Reading a minibinder against Adf-1, round by round

The target is transcription factor Adf-1 from Folsomia candida, possibly just one domain of it.

Target sequence: MTTKVISAPKSPLDLEEKLILLVQQRPALYDKKDPAYKNRNTRAVMWEEIGKLLGKTEFDCQQLWTKLRSQFSGFLRKLRNPSGKEDKPRPFFRHEGAMRFIRDIVDPDER

Starting minibinder: QNAIERRNKAYYSRMVSAAIERYMGGSGDPERVRRLIERVQRRIQAAPASELRRVASIALLYLLDSQ

A model of the two together, with the target as the first chain:
């Protein structure tokens, strides 16, 4: 019997979920086509905004985002590279739906 | 000008609505979800162009935290 109750002592959204939503609203932080993508000062302002909203330093937010991107990228590689057998369960990443907007950036066409 | 502002407001509205649907859409109360989305959309539509990102960020976090 498995038990995976997500306790919500403060809020239904945890820090990672909030960060993903805030980054999604700021294309300059992830989308090369955004006019401000290469603008260091604009990106720094955006990270400061996120830090204030979350009660974290901008460095902590950037590090957490880097971790999440790496995890999502690893998830996508597992999803696209089944081992050729059907015994393995499908990979799981709890932010799969929420991070779909960055899929084309961290996992471009694998042809 | 006005077309650009309308596009930006539509962008933030879609982002916030999608987030509300993702985290609240399975609650079994679709009318409550629709009212929240409409309320957030009205706040985004009323926001000055210079405040759109901030308004959308705060509305999203505040509404989802307090659900």
């Amino acid at each position: 019997m498995t038990t995976k109750v997500i306790s919500a002592p403060k809020s239904p959204l945890d820090l990672e979920e909030k960060l993903i939503l805030l980054v999604q609203q700021r294309p300059a932080l992830y989308d090369k086509k955004d006019p401000a993508y290469k603008n260091r000062n604009t990106r720094a302002v955006m990270w400061e905004e996120i830090g204030k909203l979350l009660g974290k330093t901008e460095f902590d937010c950037q590090q957490l985002w880097t971790k999440l991107r790496s995890q999502f990228s690893g998830f996508l590689r597992k999803l696209r590279n089944p081992s050729g057998k059907e015994d393995k369960p499908r990979p799981f990443f709890r932010h799969e739906g929420a991070m779909r907007f960055i899929r084309d950036i961290v996992d471009p066409d694998e042809r | 000008q006005n077309a650009i502002e309308r596009r930006n407001k539509a962008y933030y509205s879609r982002m916030v609505s999608a987030a509300i649907e993702r985290y609240m859409g399975g609650s079994g109360d679709p009318e409550r979800v629709r009212r929240l989305i409409e309320r957030v959309q009205r706040r985004i539509q009323a926001a000055p162009a210079s405040e759109l990102r901030r308004v959308a960020s705060i509305a999203l976090l505040y509404l989802l935290d307090s659900q």

Every structure and binding outcome here is a computed prediction, and none has been measured.

In the binder's first helix, Met15 rests against target Gln24, while Val16 only grazes target Gln25. How do M15L and V16L together compare with the starting design? They are predicted to outperform it by a wide margin. Leu15 reaches both glutamines, Leu16 still only grazes Gln25, and binder Leu60 picks up target Leu22. Branched leucine may fit better than flexible methionine, though neither mutation is tested alone. Both enter the running best.

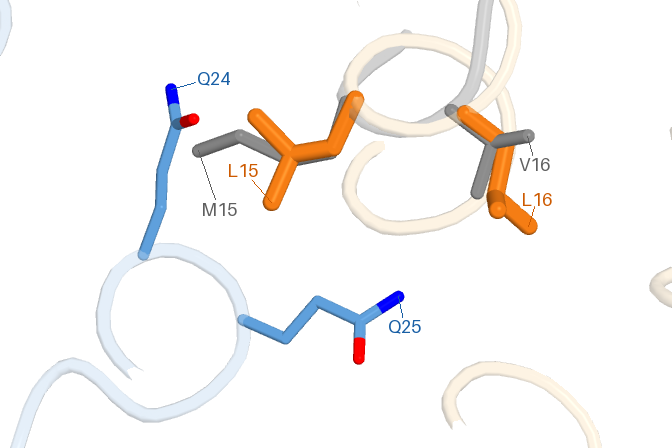
M15L and V16L beside target Gln24 and Gln25, with old side chains gray, new ones orange and target residues blue. The close-ups each come from a single predicted structure, whose polar contacts are dashed; some don't hold up in repeat predictions, and the text doesn't count them.

Binder Arg22 hydrogen-bonds to the target's Gly97 backbone and touches Ala98. Binder Arg53, in the third helix, lies against target Arg26 and Met46 and forms a salt bridge with Glu49. How is binding affected by R22N with R53L? Very negatively, in the prediction. The variant has no reliable placement on the target. Leucine cannot keep the salt bridge, a plausible cost, but the asparagine may contribute too.

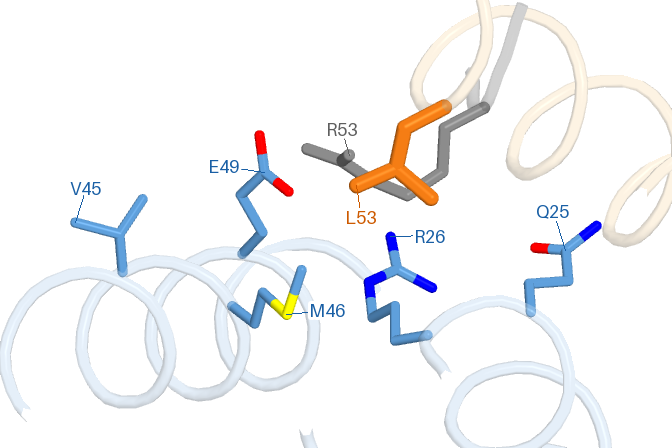
R53L near target Arg26, Met46 and Glu49.

Binder Tyr23 sits against target Leu13 and Leu21, and binder Gln67 brushes target Pro12. True or false: with Y23E and Q67F, predicted binding falls below the running best? True, and far below. Glu23 keeps only Leu13, Phe67 finds no lasting partner, and binder Leu60 loses target Leu22. A carboxylate is probably a poor substitute for an aromatic ring beside leucines.

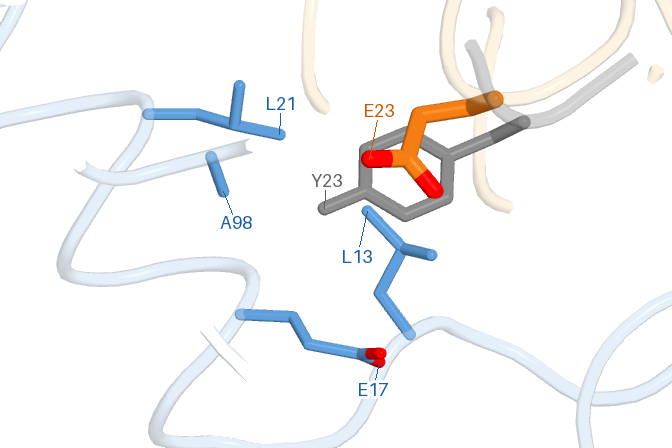
Y23E among target Leu13, Glu17 and Leu21.

Neither Ser13 nor Asp65 of the running best holds a steady contact with the target. Do S13I and D65E tend to improve or spoil binding? They are predicted to improve it. Binder Ile13 still has no regular partner, but Glu65, in the third helix, forms a salt bridge with target Lys18. Glutamate's extra reach may help, as may isoleucine's greater comfort in a helix. Both are carried forward.

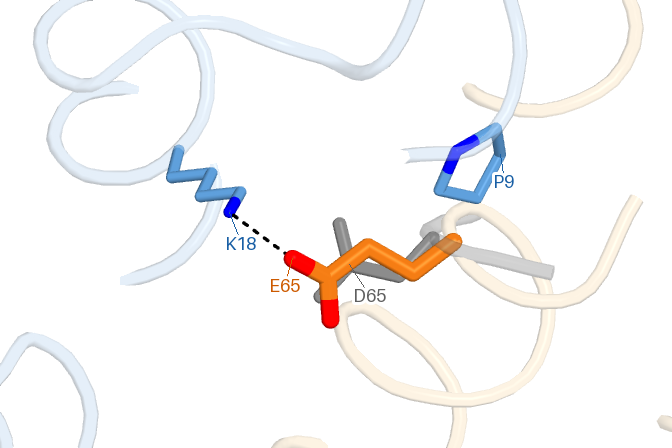
D65E with target Pro9 and Lys18.

Binder Arg53 still pairs with target Glu49, and the backbone of binder Ala56 hydrogen-bonds to target Gln25. How does binding shift, if at all, with R53L and A56L? The prediction shifts sharply downward, and the binder's position becomes uncertain. The salt bridge is again impossible, and a larger residue at 56 may crowd a close approach to Gln25.

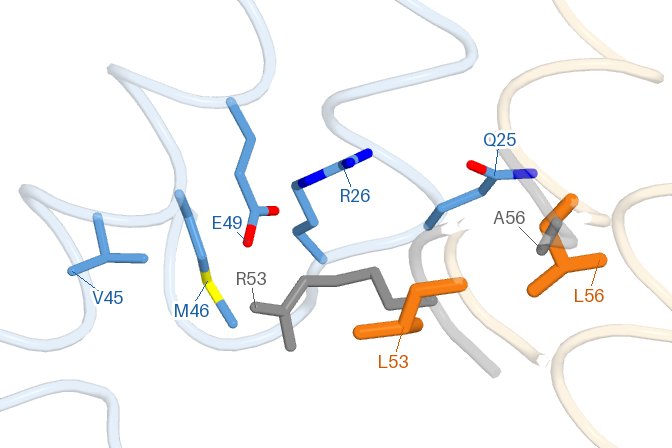
R53L and A56L, overlaid on the earlier design's pose, near target Gln25, Arg26 and Glu49.

One helical turn from Arg53 and its salt bridge, binder Ser57 hydrogen-bonds to target Gln25 and Arg26. Should we expect R53L with S57I to leave binding intact, or change it? Expect a large change for the worse, with no dependable bound arrangement. Both new side chains are hydrocarbons, so this polar patch presumably goes unsatisfied. R53L recurs in these setbacks, but always with a companion.

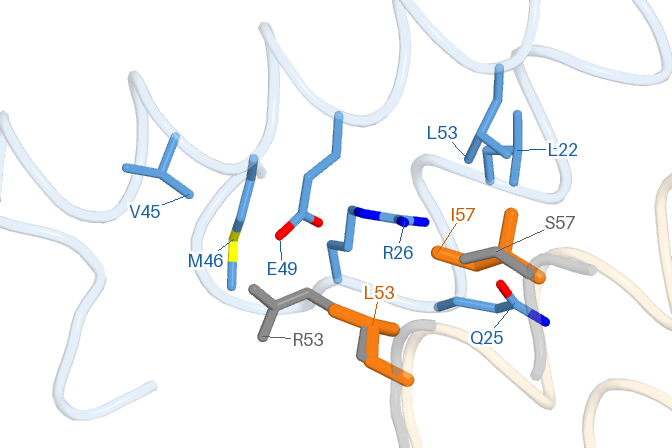
R53L and S57I, overlaid on the earlier design's pose, near target Gln25, Arg26 and Glu49.

Binder Leu16 skims target Gln25, and binder Leu64 leans on target Leu13. How do L16H and L64W measure up to the running best? They probably underperform it badly. His16 gains a hydrogen bond to Gln25, and Trp64 spreads across target Leu13, Lys18 and Leu21. Yet binder Arg22 loses its bond to target Gly97, and binder Glu65 its salt bridge. The bulky ring may win local contacts while unsettling others.

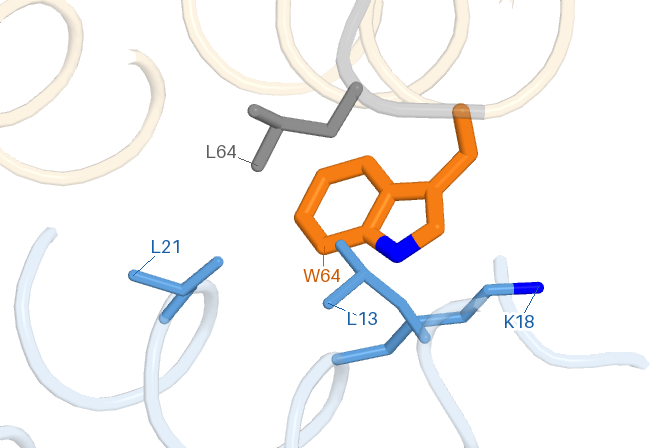
L64W against target Leu13, Lys18 and Leu21.

Binder Tyr23 now contacts target Leu13, Glu17 and Leu21, while binder Leu61 meets target Lys18 and Leu53. What do Y23F and L61V do to binding? They weaken it greatly, by prediction. Phe23 retains only Glu17, and Val61 only Leu53. Binder Arg22 also lets go of target Gly97, and binder Leu64 of target Leu13. Removing a hydroxyl and shortening a side chain seem small steps, but together they appear to loosen the fit.

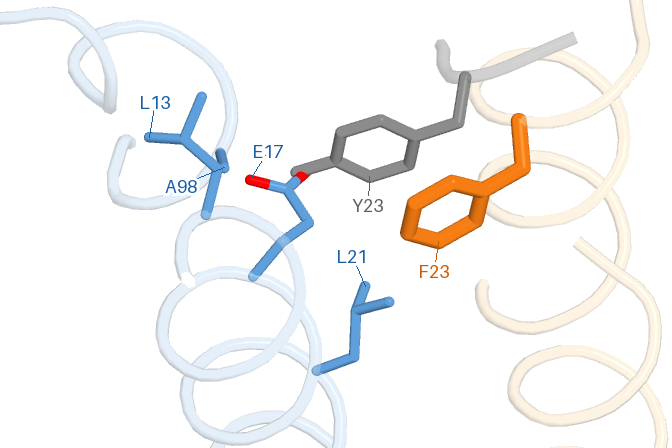
Y23F among target Leu13, Glu17 and Leu21.

The binder's Tyr12 ring and Ala56 backbone both meet target Gln25. True or false: Y12I with A56H lowers predicted binding? True, by a lot. No trustworthy complex emerges, so the reason is a guess: the ring's support is gone, and histidine, like leucine earlier, may be too large for position 56.

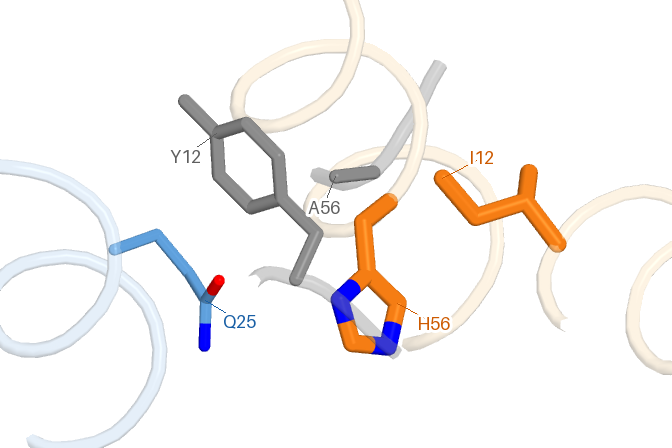
A56H and Y12I around target Gln25.

Binder Leu15 touches target Gln24 and Gln25, and binder Glu65 pairs with target Lys18. Does restoring the original residues, through L15M and E65D, help or harm binding? It is predicted to harm it greatly. Met15 touches the same glutamines and Asp65 makes the same salt bridge, so the contacts don't explain the drop. Nor can that bridge alone readily explain the earlier gain with Glu65.

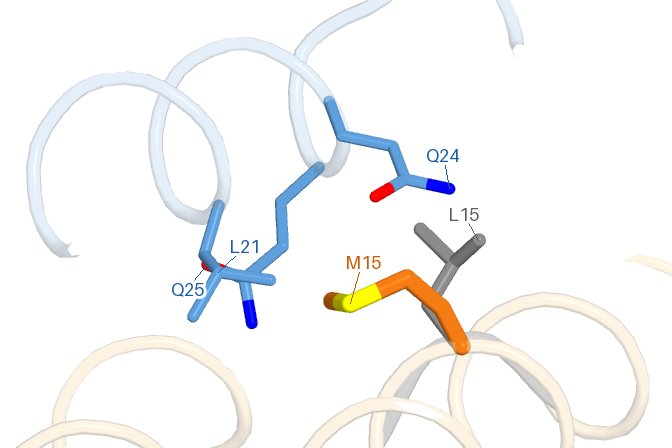
L15M near target Leu21, Gln24 and Gln25.

Binder Leu16 makes only glancing contact with target Gln25, and binder Arg22 holds the target's Gly97 backbone and Ala98. Which way does binding move, if at all, with L16A and R22D? Upward, according to the prediction. Asp22 keeps Ala98, hydrogen-bonds to target Gln24 and forms a salt bridge with target Arg100. The backbones of binder Leu15 and Ala16 bond to Gln25, and binder Tyr23 bonds to target Glu17, although binder Tyr11 and Tyr12 give up some contacts.

In the starting design, Arg22 sat near the like charge of Arg100, so reversing it plausibly helps, while alanine may let the helix draw closer. Both mutations join the running best.

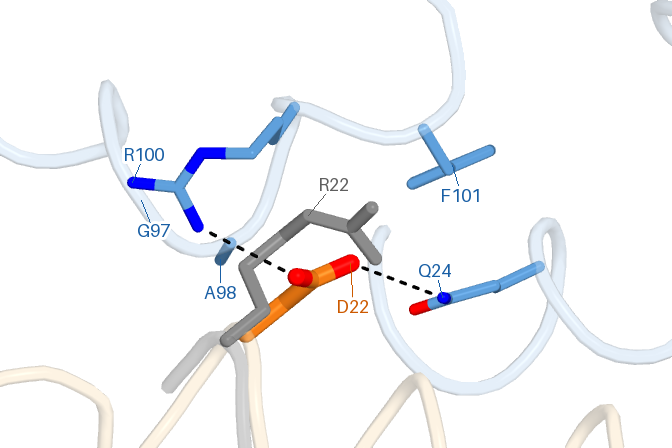
R22D near target Gln24, Ala98 and Arg100, with the old binder overlaid on the new pose.

Binder Ala3, early in the first helix, and Ser27, in a loop, have no persistent target contacts. Will A3P and S27T leave binding intact? No, it is predicted to become much worse. Neither new residue engages the target, yet binder Ala16 loses its bond to target Gln25, and binder Glu65 loses target Pro12 and Leu13. Proline may disturb the helix, but any effect seems indirect.

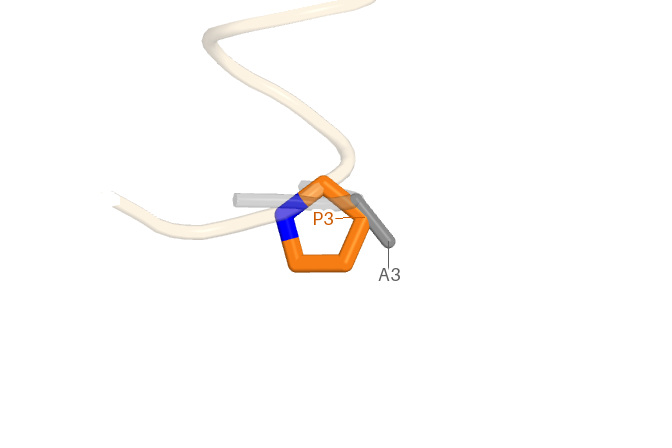
A3P, with the old binder overlaid on the new pose and no target residue close enough to draw.

Binder Tyr23 touches target Leu13 and bonds to Glu17, while binder Arg53 engages target Arg26, Met46 and Glu49. How do Y23N and R53P compare with the running best? They probably fall far short. Asn23 merely brushes Leu13 and Leu21, and Pro53 keeps only Arg26. The backbone bonds from binder residues 15 and 16 to target Gln25 also vanish. Shorter side chains likely cannot span these gaps, and proline can strain a helix.

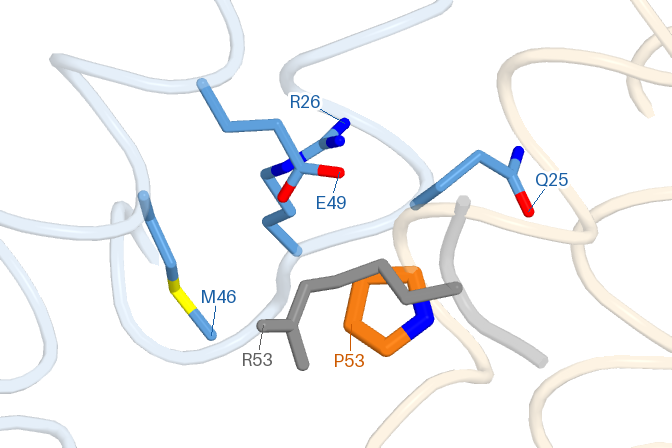
R53P near target Arg26, Met46 and Glu49.

Binder Leu64 now rests on target Leu21, and binder Arg53 retains its bridge to target Glu49. How does binding respond to R53W and L64W? The predicted effect is strongly negative, leaving no credible docking arrangement. Tryptophan offers plenty of surface but no positive charge for Glu49, and it may again be too bulky at 64.

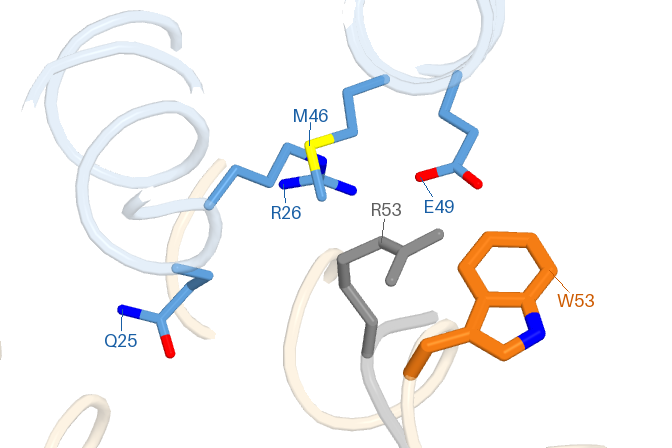
R53W, overlaid on the earlier design's pose, near target Arg26, Met46 and Glu49.

Binder Leu15 lies against target Gln25 and Pro27, with a backbone bond to Gln25, and binder Ile58 touches target Leu53. True or false: L15M with I58E weakens predicted binding? False; it comes out about the same. Met15 keeps both neighbors without the backbone bond, and Glu58 still reaches Leu53, though binder Tyr11 loses Pro27. Methionine thus seems tolerable in this setting. The running best stays unchanged.

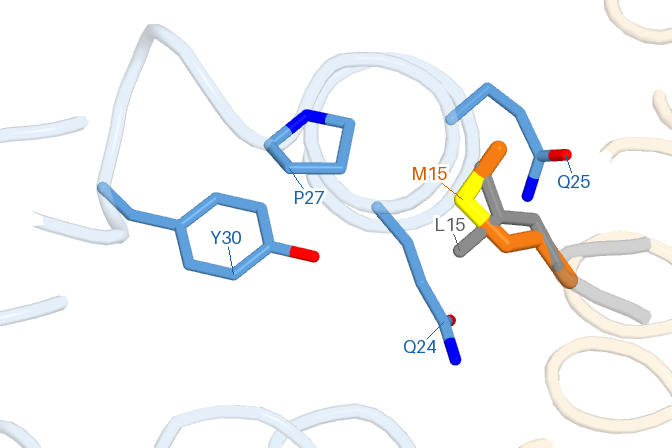
L15M beside target Gln25 and Pro27.

Binder Tyr11 rests on target Pro27, while binder Glu65 touches target Pro12 and Leu13 and bonds to the latter's backbone. Do Y11V and E65R improve or spoil binding? They are expected to spoil it severely, and the binder cannot be placed with any certainty. Valine lacks a ring to lay against proline, and arginine may be repelled by nearby target Lys18.

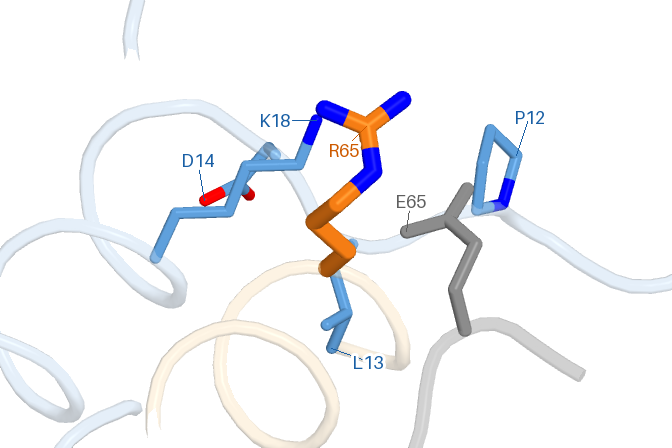
E65R, overlaid on the earlier design's pose, near target Pro12, Leu13 and Lys18.

Binder Asp22 engages target Gln24, Ala98 and Arg100, and binder Ser66 lightly touches target Lys10. Where do D22I and S66Q take binding? Steeply downward, in the prediction. Ile22 only grazes target Gly97 and Ala98, and Gln66 has no stable partner. Contacts around target Gln25 rearrange, with binder residues 15 and 16 losing their backbone bonds. Giving up aspartate's salt bridge and hydrogen bond is the likeliest cost.

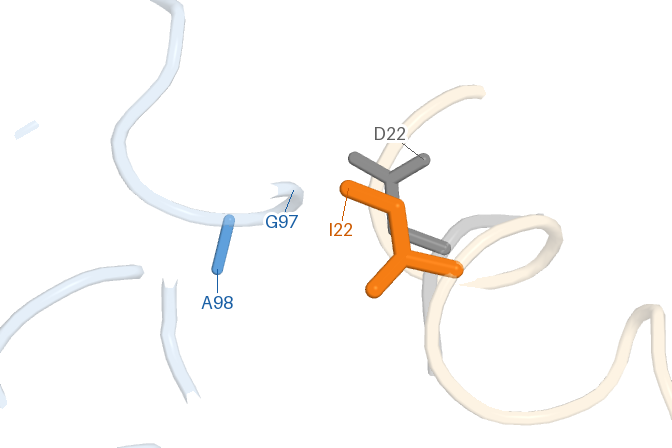
D22I near target Gly97 and Ala98, with the old binder overlaid on the new pose.

The best design overall carries S13I, M15L, V16A, R22D and D65E. It is predicted to bind far better than the start, with a confidently modelled interface.

Final sequence: QNAIERRNKAYYIRLASAAIEDYMGGSGDPERVRRLIERVQRRIQAAPASELRRVASIALLYLLESQ

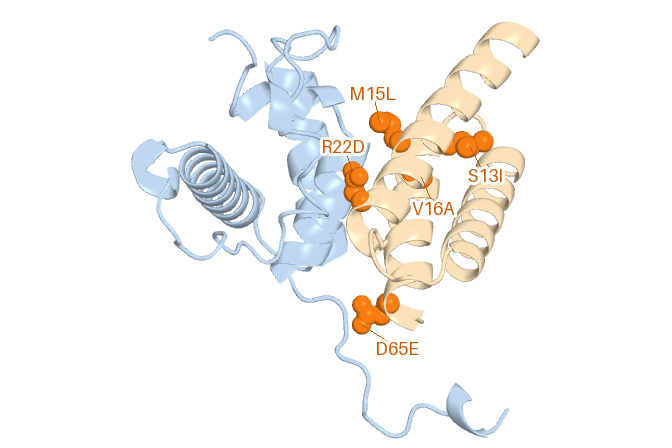
The final complex, with the target pale blue, the binder pale orange and side chains that differ from the start as orange spheres.

So what does this target want? Because the mutations came in pairs, each preference is an inference. On the binder's first helix, the predictions favor an acid at 22 facing target Arg100 and Gln24, and tyrosine at 23 for target Leu13 and Glu17. They also favor Tyr11 against target Pro27, with leucine or perhaps methionine at 15 and a small residue at 16 beside target Gln25.

On the third helix, they favor Arg53 for target Glu49, a small residue at 56, and serine at 57 for target Arg26. Binder leucines at 61 and 64 cover the patch around target Leu21, and Glu65 meets the target's Pro12 and Leu13 loop. The predictions discourage replacing these polar partners with hydrocarbons, shrinking the tyrosines, putting tryptophan at 64 or a positive charge at 65, and introducing proline into either helix.